The binder covers a patch of strands, flanking loops and a little helix on a DUF4365 domain-containing protein from Actinomycetota. Nothing here comes from a binding experiment: every structure and outcome is computed.

Target sequence, possibly a single domain: MMELLQRGYVTSVAATAGCTTEVIQNDSWGIDVQFVRPPVSATQCESMLWAQLKSTTQHTPDPQKEFFSYQFTKRQYFDHMVKYRTTGPKAVLIVMTVPQNQLEWTEVGHSGLFTKRACYWVHLEGETSEADRPTVRIPTKNIFDASALTEILDKLDRGESLRE

Starting minibinder, 91 residues: VIRFRDALSSLYRYIAEDDSEETQSLARILSHFSDFDDFVLDPSMTPEQRRAVLDRFLERFRRRNPGLSRATRRLLRYAMYRYLRRLFEEQ

Computed backbone of the complex, before any changes:
């Protein structure tokens, strides 16, 4: 159920950034969604970002700290995120923090829908670990919103690294 | 003039260089296509002309592979556009 909540979150963010979201049904890929920004002219390529979606009820990032930790439940999920991708789209990890009480996941009023709490992103290409359940650090500043997705895609279009 | 078959065989090798199941899957699907001789690319084509050829190929591909997901078709378009752009800009 948390996966569905997160898909709604990232789909809404993507739409705000002018992107479509496609669910990838092949679990062996380690990629859950594909974001696509259409080109504005015939001379531009589509911009694309892949993402693995994970959620947790156990961690609320401390805004006073630069990073929070996320532990992969299986090594293979980590392995998919650290791969160098030269010909295909780059892939990021997106972790959503979610209240334990499912009834608190959304609030709706005349002013809109609130989906609790936030998604954070990180690009892990090239990282290493010998652990069976690797732990990674996610910058607390990396809130996944429409401006973040736009900036990510712009950097990728320019051939720039997402790690800085 | 570049026949699409020749570009396609290079394209799937290019896609297969990534060590991922999704790109390997796409490369395998592409390797089973034949009879694309009526698709031709020319270095003198404008970007719009190349896009039109690509769009015709992708529509035929979609019709011949109705079980492909939308995500896979978009990935194919993404990879082909980038490869063709690289091919023509490096020539």
């Amino acid at each position: 159920m948390m996966e569905l909540l997160q898909r709604g979150y990232v789909t809404s963010v993507a739409a705000t950034a002018g992107c479509t979201t496609e669910v990838i049904q092949n679990d062996s890929w380690g990629i859950d969604v594909q974001f696509v920004r259409p080109p504005v002219s015939a001379t531009q390529c589509e911009s694309m970002l892949w993402a693995q979606l994970k959620s947790t009820t156990q961690h609320t990032p401390d805004p006073q700290k630069e990073f929070f930790s996320y532990q992969f439940t299986k090594r293979q999920y980590f392995d998919h995120m650290v791969k160098y991708r030269t010909t295909g789209p780059k892939a990021v990890l997106i972790v959503m923090t979610v209240p334990q009480n499912q009834l608190e996941w959304t609030e709706v009023g005349h002013s809109g829908l609130f989906t609790k709490r936030a998604c954070y992103w990180v690009h892990l290409e090239g990282e290493t670990s010998e652990a069976d359940r690797p732990t990674v650090r996610i910058p607390t500043k990396n809130i996944f919103d429409a401006s973040a997705l736009t900036e990510i895609l712009d950097k990728l279009d320019r051939g720039e690294s997402l790690r800085e | 003039v570049i026949r699409f078959r020749d570009a396609l065989s290079s394209l799937y090798r290019y896609i297969a260089e990534d060590d991922s199941e999704e790109t390997q899957s796409l490369a395998r699907i592409l390797s089973h296509f034949s009879d694309f001789d009526d698709f031709v690319l020319d270095p003198s084509m404008t970007p719009e002309q190349r896009r039109a050829v690509l769009d015709r190929f992708l529509e035929r591909f979609r019709r011949r592979n109705p079980g492909l997901s939308r995500a896979t078709r978009r990935l194919l378009r993404y990879a082909m556009y980038r490869y063709l752009r690289r091919l023509f800009e490096e020539q």

The binder's helix 4 lies across the target's Glu22, Gln34, Met48 and Trp50, while binder Tyr14 and Asp18 meet the target loop around Thr87. Each variant is made from, and compared with, the best design so far, called the current lead.

## Variant 1

What does Ser10→Ala/Tyr78→Trp, in helices 1 and 4, do?

Prediction: The modelled interface improves, and this becomes the current lead. Trp78 keeps tyrosine's contacts with target Met48, Gly88 and Pro89 and adds Glu46. Position 10 makes no steady contact, so the larger ring is the likelier cause, though neither substitution is tested alone.

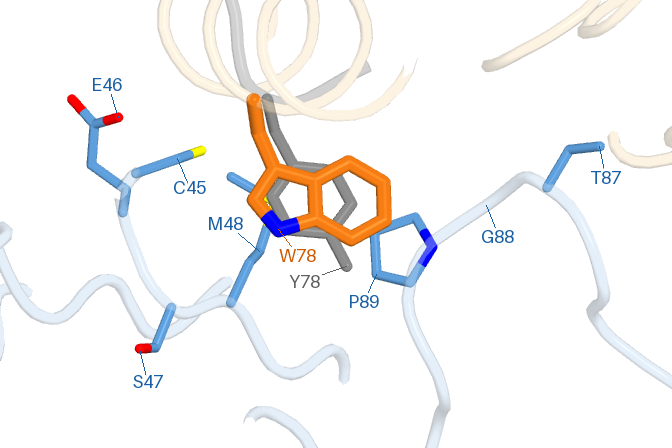
Tyr78→Trp, old side chain gray and new orange, with target residues including Glu46, Met48 and Pro89 in blue. Each close-up shows one of several predicted models, with close polar atoms joined by dashes; the description keeps to bonds found in a majority of the models.

## Variant 2

How does Ala71→His in helix 4 fare?

Prediction: Computed affinity is about the same, and the current lead stays. Histidine keeps the backbone hydrogen bond to target Gln34 and adds contact with Ile24, while binder Tyr81 loses its bond to target Ala42.

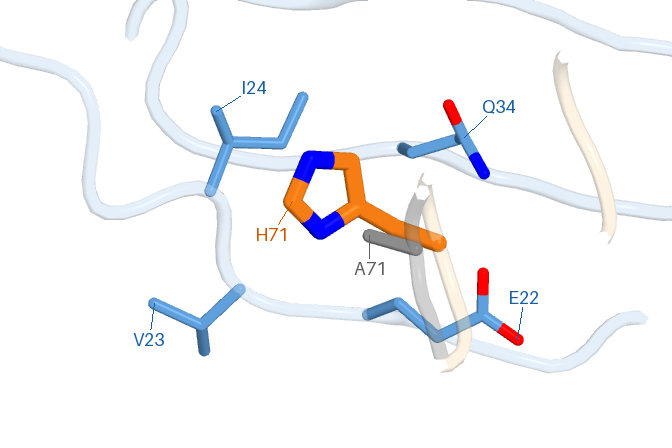
Ala71→His beside target Glu22, Ile24 and Gln34.

## Variant 3

What follows from Ile15→Val/Leu75→Asn, in helices 1 and 4?

Prediction: The pair is computed to be strongly unfavorable and is dropped. The binder can no longer be placed reliably. In the current lead, Leu75 rests against target Trp50 and Pro89, whereas Ile15 has no steady contact. Polar asparagine probably suits that hydrophobic patch poorly, although valine may contribute.

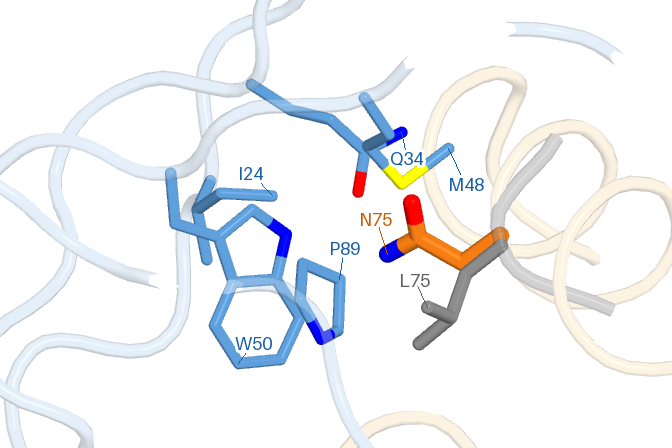
Leu75→Asn, laid onto the earlier pose, near target Met48, Trp50 and Pro89.

## Variant 4

What about Glu22→Arg/Pro47→Val/Glu48→Asn/Arg74→Lys, across binder helices 2 to 4?

Prediction: Modelled affinity is far lower, and the current lead stands. The original residues touch target Trp29, Thr43, Ala42 and Glu22, respectively. With no trustworthy pose for the variant, the loss cannot be traced to any one substitution.

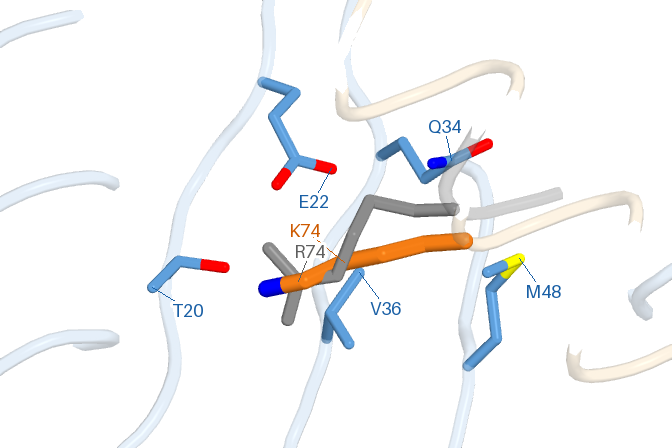
Arg74→Lys, laid onto the earlier pose, near target Glu22, Gln34 and Val36.

## Variant 5

What happens with Arg74→Gln alone, in helix 4?

Prediction: The substitution is computed to be favorable and is kept. A salt bridge to target Glu22 gives way to hydrogen bonds with Thr20 and Gln34, while contact with Val36 remains. A shorter amide, able both to donate and accept hydrogen bonds, seems to suit these polar strand residues.

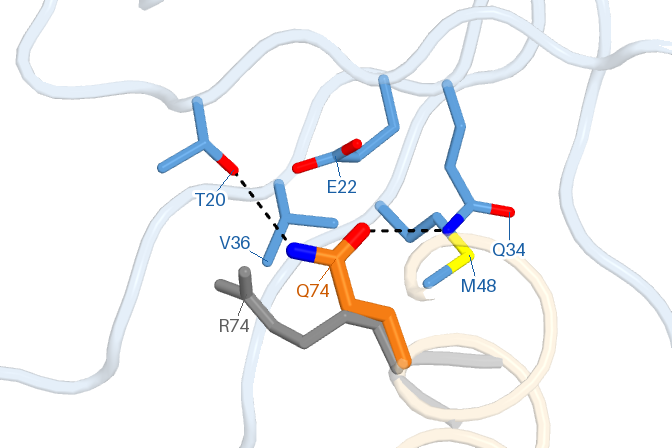
Arg74→Gln with target Thr20, Glu22, Gln34 and Val36.

## Variant 6

How does helix 4 respond to Ala79→Tyr/Tyr81→Arg?

Prediction: Expected affinity is higher, and both carry forward. Where alanine has no steady contact, Tyr79 packs and hydrogen-bonds with target Thr87 and Gly88. Arg81 trades tyrosine's contacts with target Ala42, Gln44 and Cys45 for a bond to the Gln44 backbone and a salt bridge with Glu46. Either or both could explain the gain.

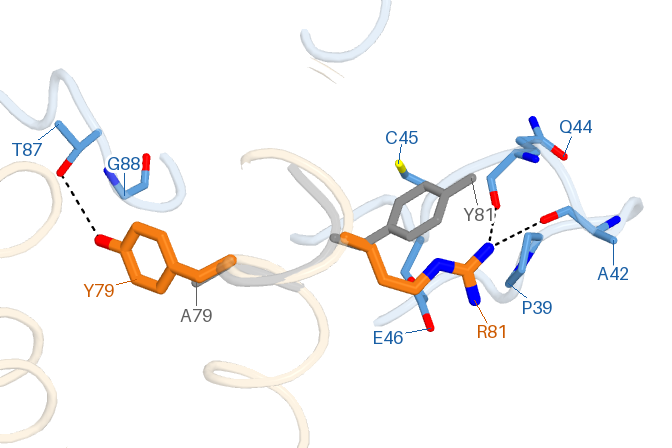
Ala79→Tyr/Tyr81→Arg with target Gln44, Glu46, Thr87 and Gly88.

## Variant 7

What does Ala71→Leu do in helix 4?

Prediction: The modelled interface deteriorates sharply, so alanine stays. Leucine reaches target Ile24, Trp29 and Trp50, but the backbone hydrogen bond to Gln34 disappears and contacts shift elsewhere. Histidine keeps that bond and is tolerated, so leucine's branched shape, more than size alone, may unseat the helix.

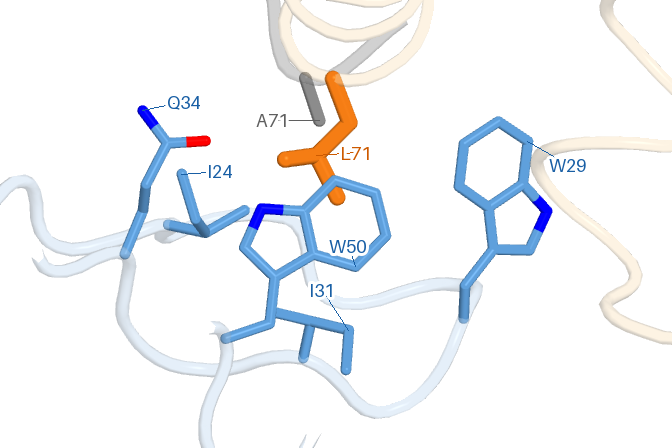
Ala71→Leu near target Ile24, Trp29, Gln34 and Trp50, with the old binder laid onto the new pose.

## Variant 8

What comes of Tyr14→Lys/Asp18→Thr, in helix 1 and the following loop?

Prediction: The pair is computed to be unfavorable and is set aside. Lys14 loses tyrosine's contact with target Thr87. Asp18 hydrogen-bonds to the backbone of target Thr86, Thr87 and Gly88, whereas Thr18 only grazes Thr87. Both losses plausibly loosen the hold on this loop.

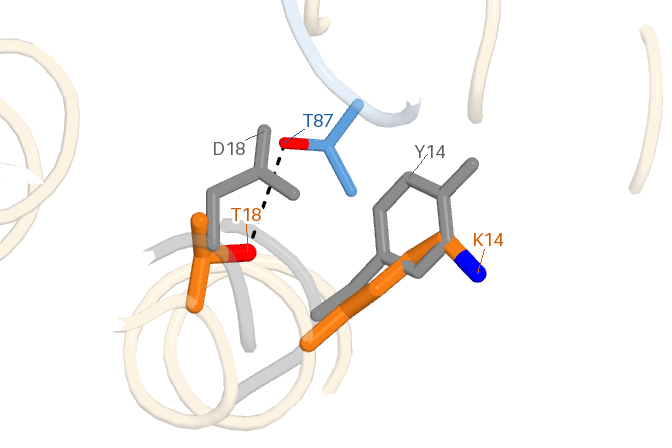
Tyr14→Lys/Asp18→Thr near target Thr87, with the old binder laid onto the new pose.

## Variant 9

How does Ala7→Leu in helix 1 fare?

Prediction: The modelled interface improves, giving a new current lead. Neither residue steadily touches the target, so direct contacts do not explain it. Binder Glu17 now meets target Thr87 and binder Arg51 bonds to target Gln44, perhaps through altered packing within the binder.

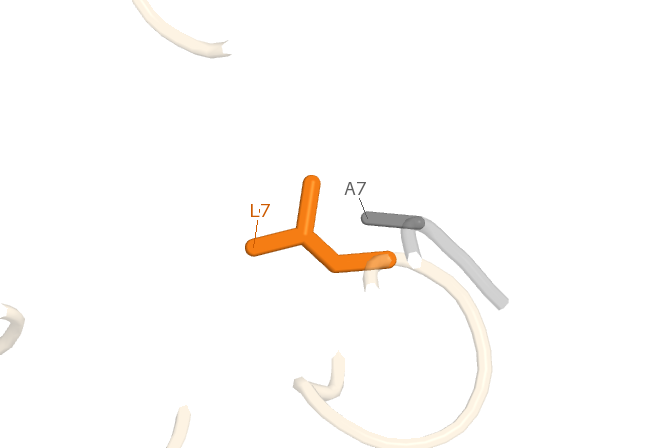
Ala7→Leu, with no target residue close enough to draw.

## Variant 10

What results from Tyr14→Ser/Glu22→Ala/Arg51→Phe/Gln74→Arg, one in each binder helix?

Prediction: Computed affinity is lower, and the set is dropped. Ser14 hardly reaches target Thr87, Ala22 loses salt bridges to target Lys83 and Arg85, and Phe51 loses bonds to the backbone of target Ala42 and Gln44. Arg74 undoes an earlier gain, exchanging the bond to target Gln34 for a salt bridge to Glu22. Their individual effects cannot be separated here.

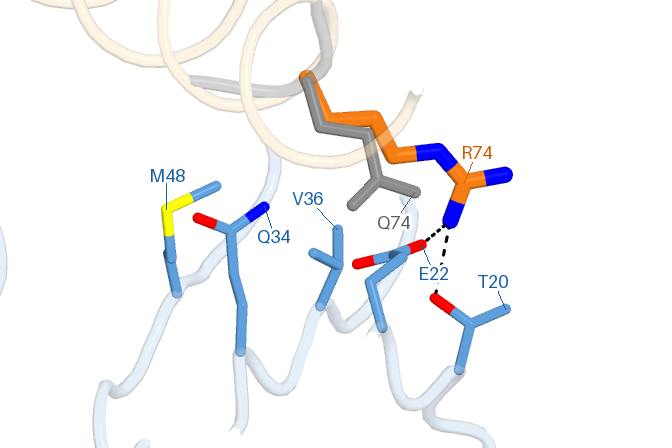
Gln74→Arg with target Glu22, Gln34 and Val36.

## Variant 11

What about Tyr14→Ser/Asp37→Pro, in helix 1 and a loop?

Prediction: The modelled interface deteriorates, and neither is kept. Serine only brushes target Thr87, and binder Glu17 and Asp18 lose packing against the same loop. Position 37 makes no steady contact, though proline could affect the fold.

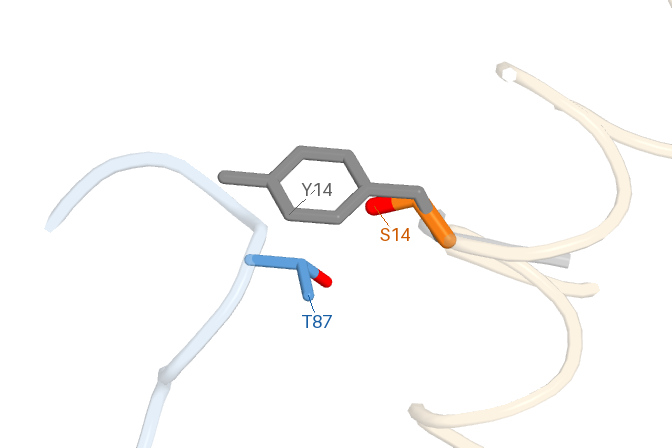
Tyr14→Ser beside target Thr87.

## Variant 12

And Tyr14→Ser/Pro47→Gln, in helices 1 and 3?

Prediction: This pair is computed to be unfavorable, leaving the current lead in place. Gln47 touches target Thr43 as proline does, while Ser14 again gives up most contact with target Thr87. Suspicion falls on the missing ring.

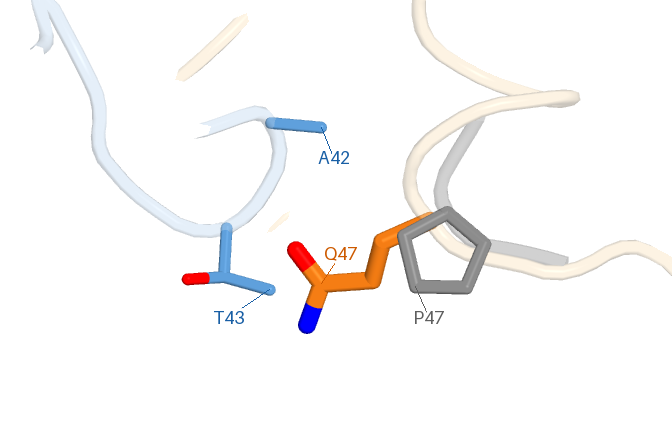
Pro47→Gln beside target Ala42 and Thr43.

## Variant 13

What does Ile2→Leu/Tyr12→Val/Glu22→Ala/Phe39→Leu do, in the binder's loops and first two helices?

Prediction: Modelled affinity is higher, and all four carry forward. Ala22 still lies against target Trp29 and Trp50, without glutamate's salt bridges to Lys83 and Arg85. The other three have no steady target contact. Binder Glu17 gains a bond to target Thr86 while binder Asp18 loses some of its bonds, so the contacts offer no clear explanation.

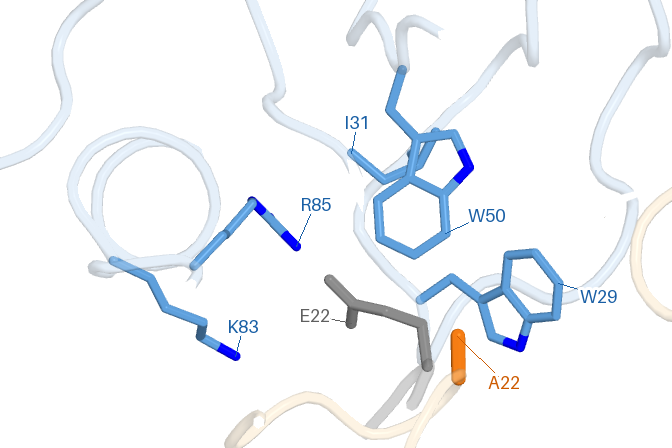
Binder Glu22→Ala with target Trp29, Trp50, Lys83 and Arg85.

## Variant 14

What is the effect of Gln49→Glu in helix 3?

Prediction: The modelled interface is essentially unchanged, and glutamine stays. Neither side chain steadily engages the target, which probably explains why the added charge matters little.

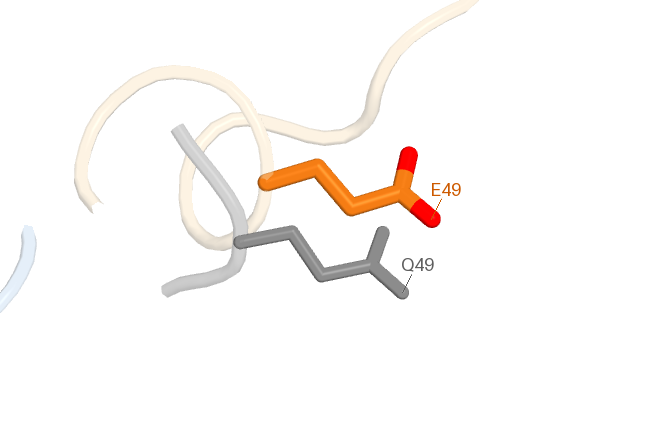
Gln49→Glu, with no target residue near enough to show.

## Variant 15

How does Tyr14→Ser in helix 1 fare on its own?

Prediction: Expected affinity is lower, so tyrosine stays. Serine preserves the backbone hydrogen bond to target Thr87 but loses the packing against it, and binder Glu17 loses its bond to target Thr86. New contacts from binder Asp18 apparently do not compensate. This isolates the substitution and suggests that the ring matters.

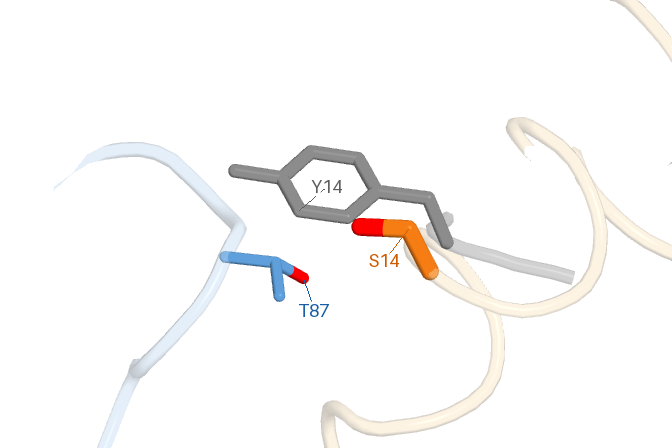
Tyr14→Ser next to target Thr87.

## What the target wants

Variant 13 is the best design overall, with a modelled interface far better than the starting one.

Final sequence: VLRFRDLLSALVRYIAEDDSEATQSLARILSHFSDFDDLVLDPSMTPEQRRAVLDRFLERFRRRNPGLSRATRQLLRWYMRRYLRRLFEEQ

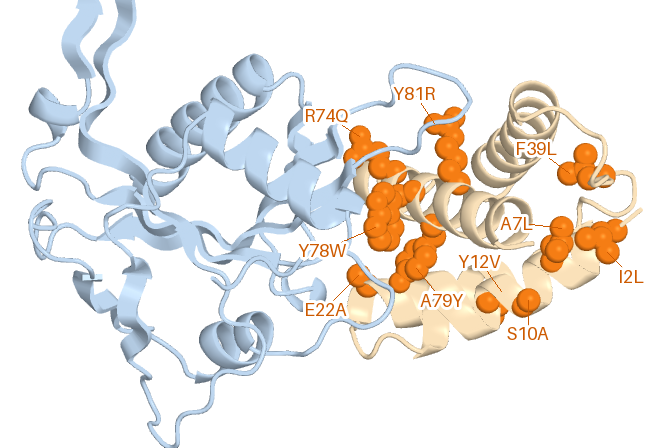
The final complex, with the target pale blue, the binder pale orange and side chains that differ from the start as orange spheres.

Along binder helix 4, the predictions favor a residue at 71 that preserves the backbone bond to target Gln34, such as alanine, and a neutral amide at 74. They also favor hydrophobic Leu75 against target Trp50 and Pro89, a large aromatic at 78, a hydrogen-bonding ring at 79 and a positive charge at 81 facing target Glu46, though these four are tested only in combinations.

At the target's Thr87 loop, the predictions favor binder Tyr14 and probably the carboxylate of Asp18. Away from the interface, leucine is preferred to alanine at binder position 7, while salt bridges from binder position 22 appear dispensable.

They argue against leucine at 71, serine at 14 and a return to arginine at 74, and, less certainly, against a polar residue at 75 or threonine at 18.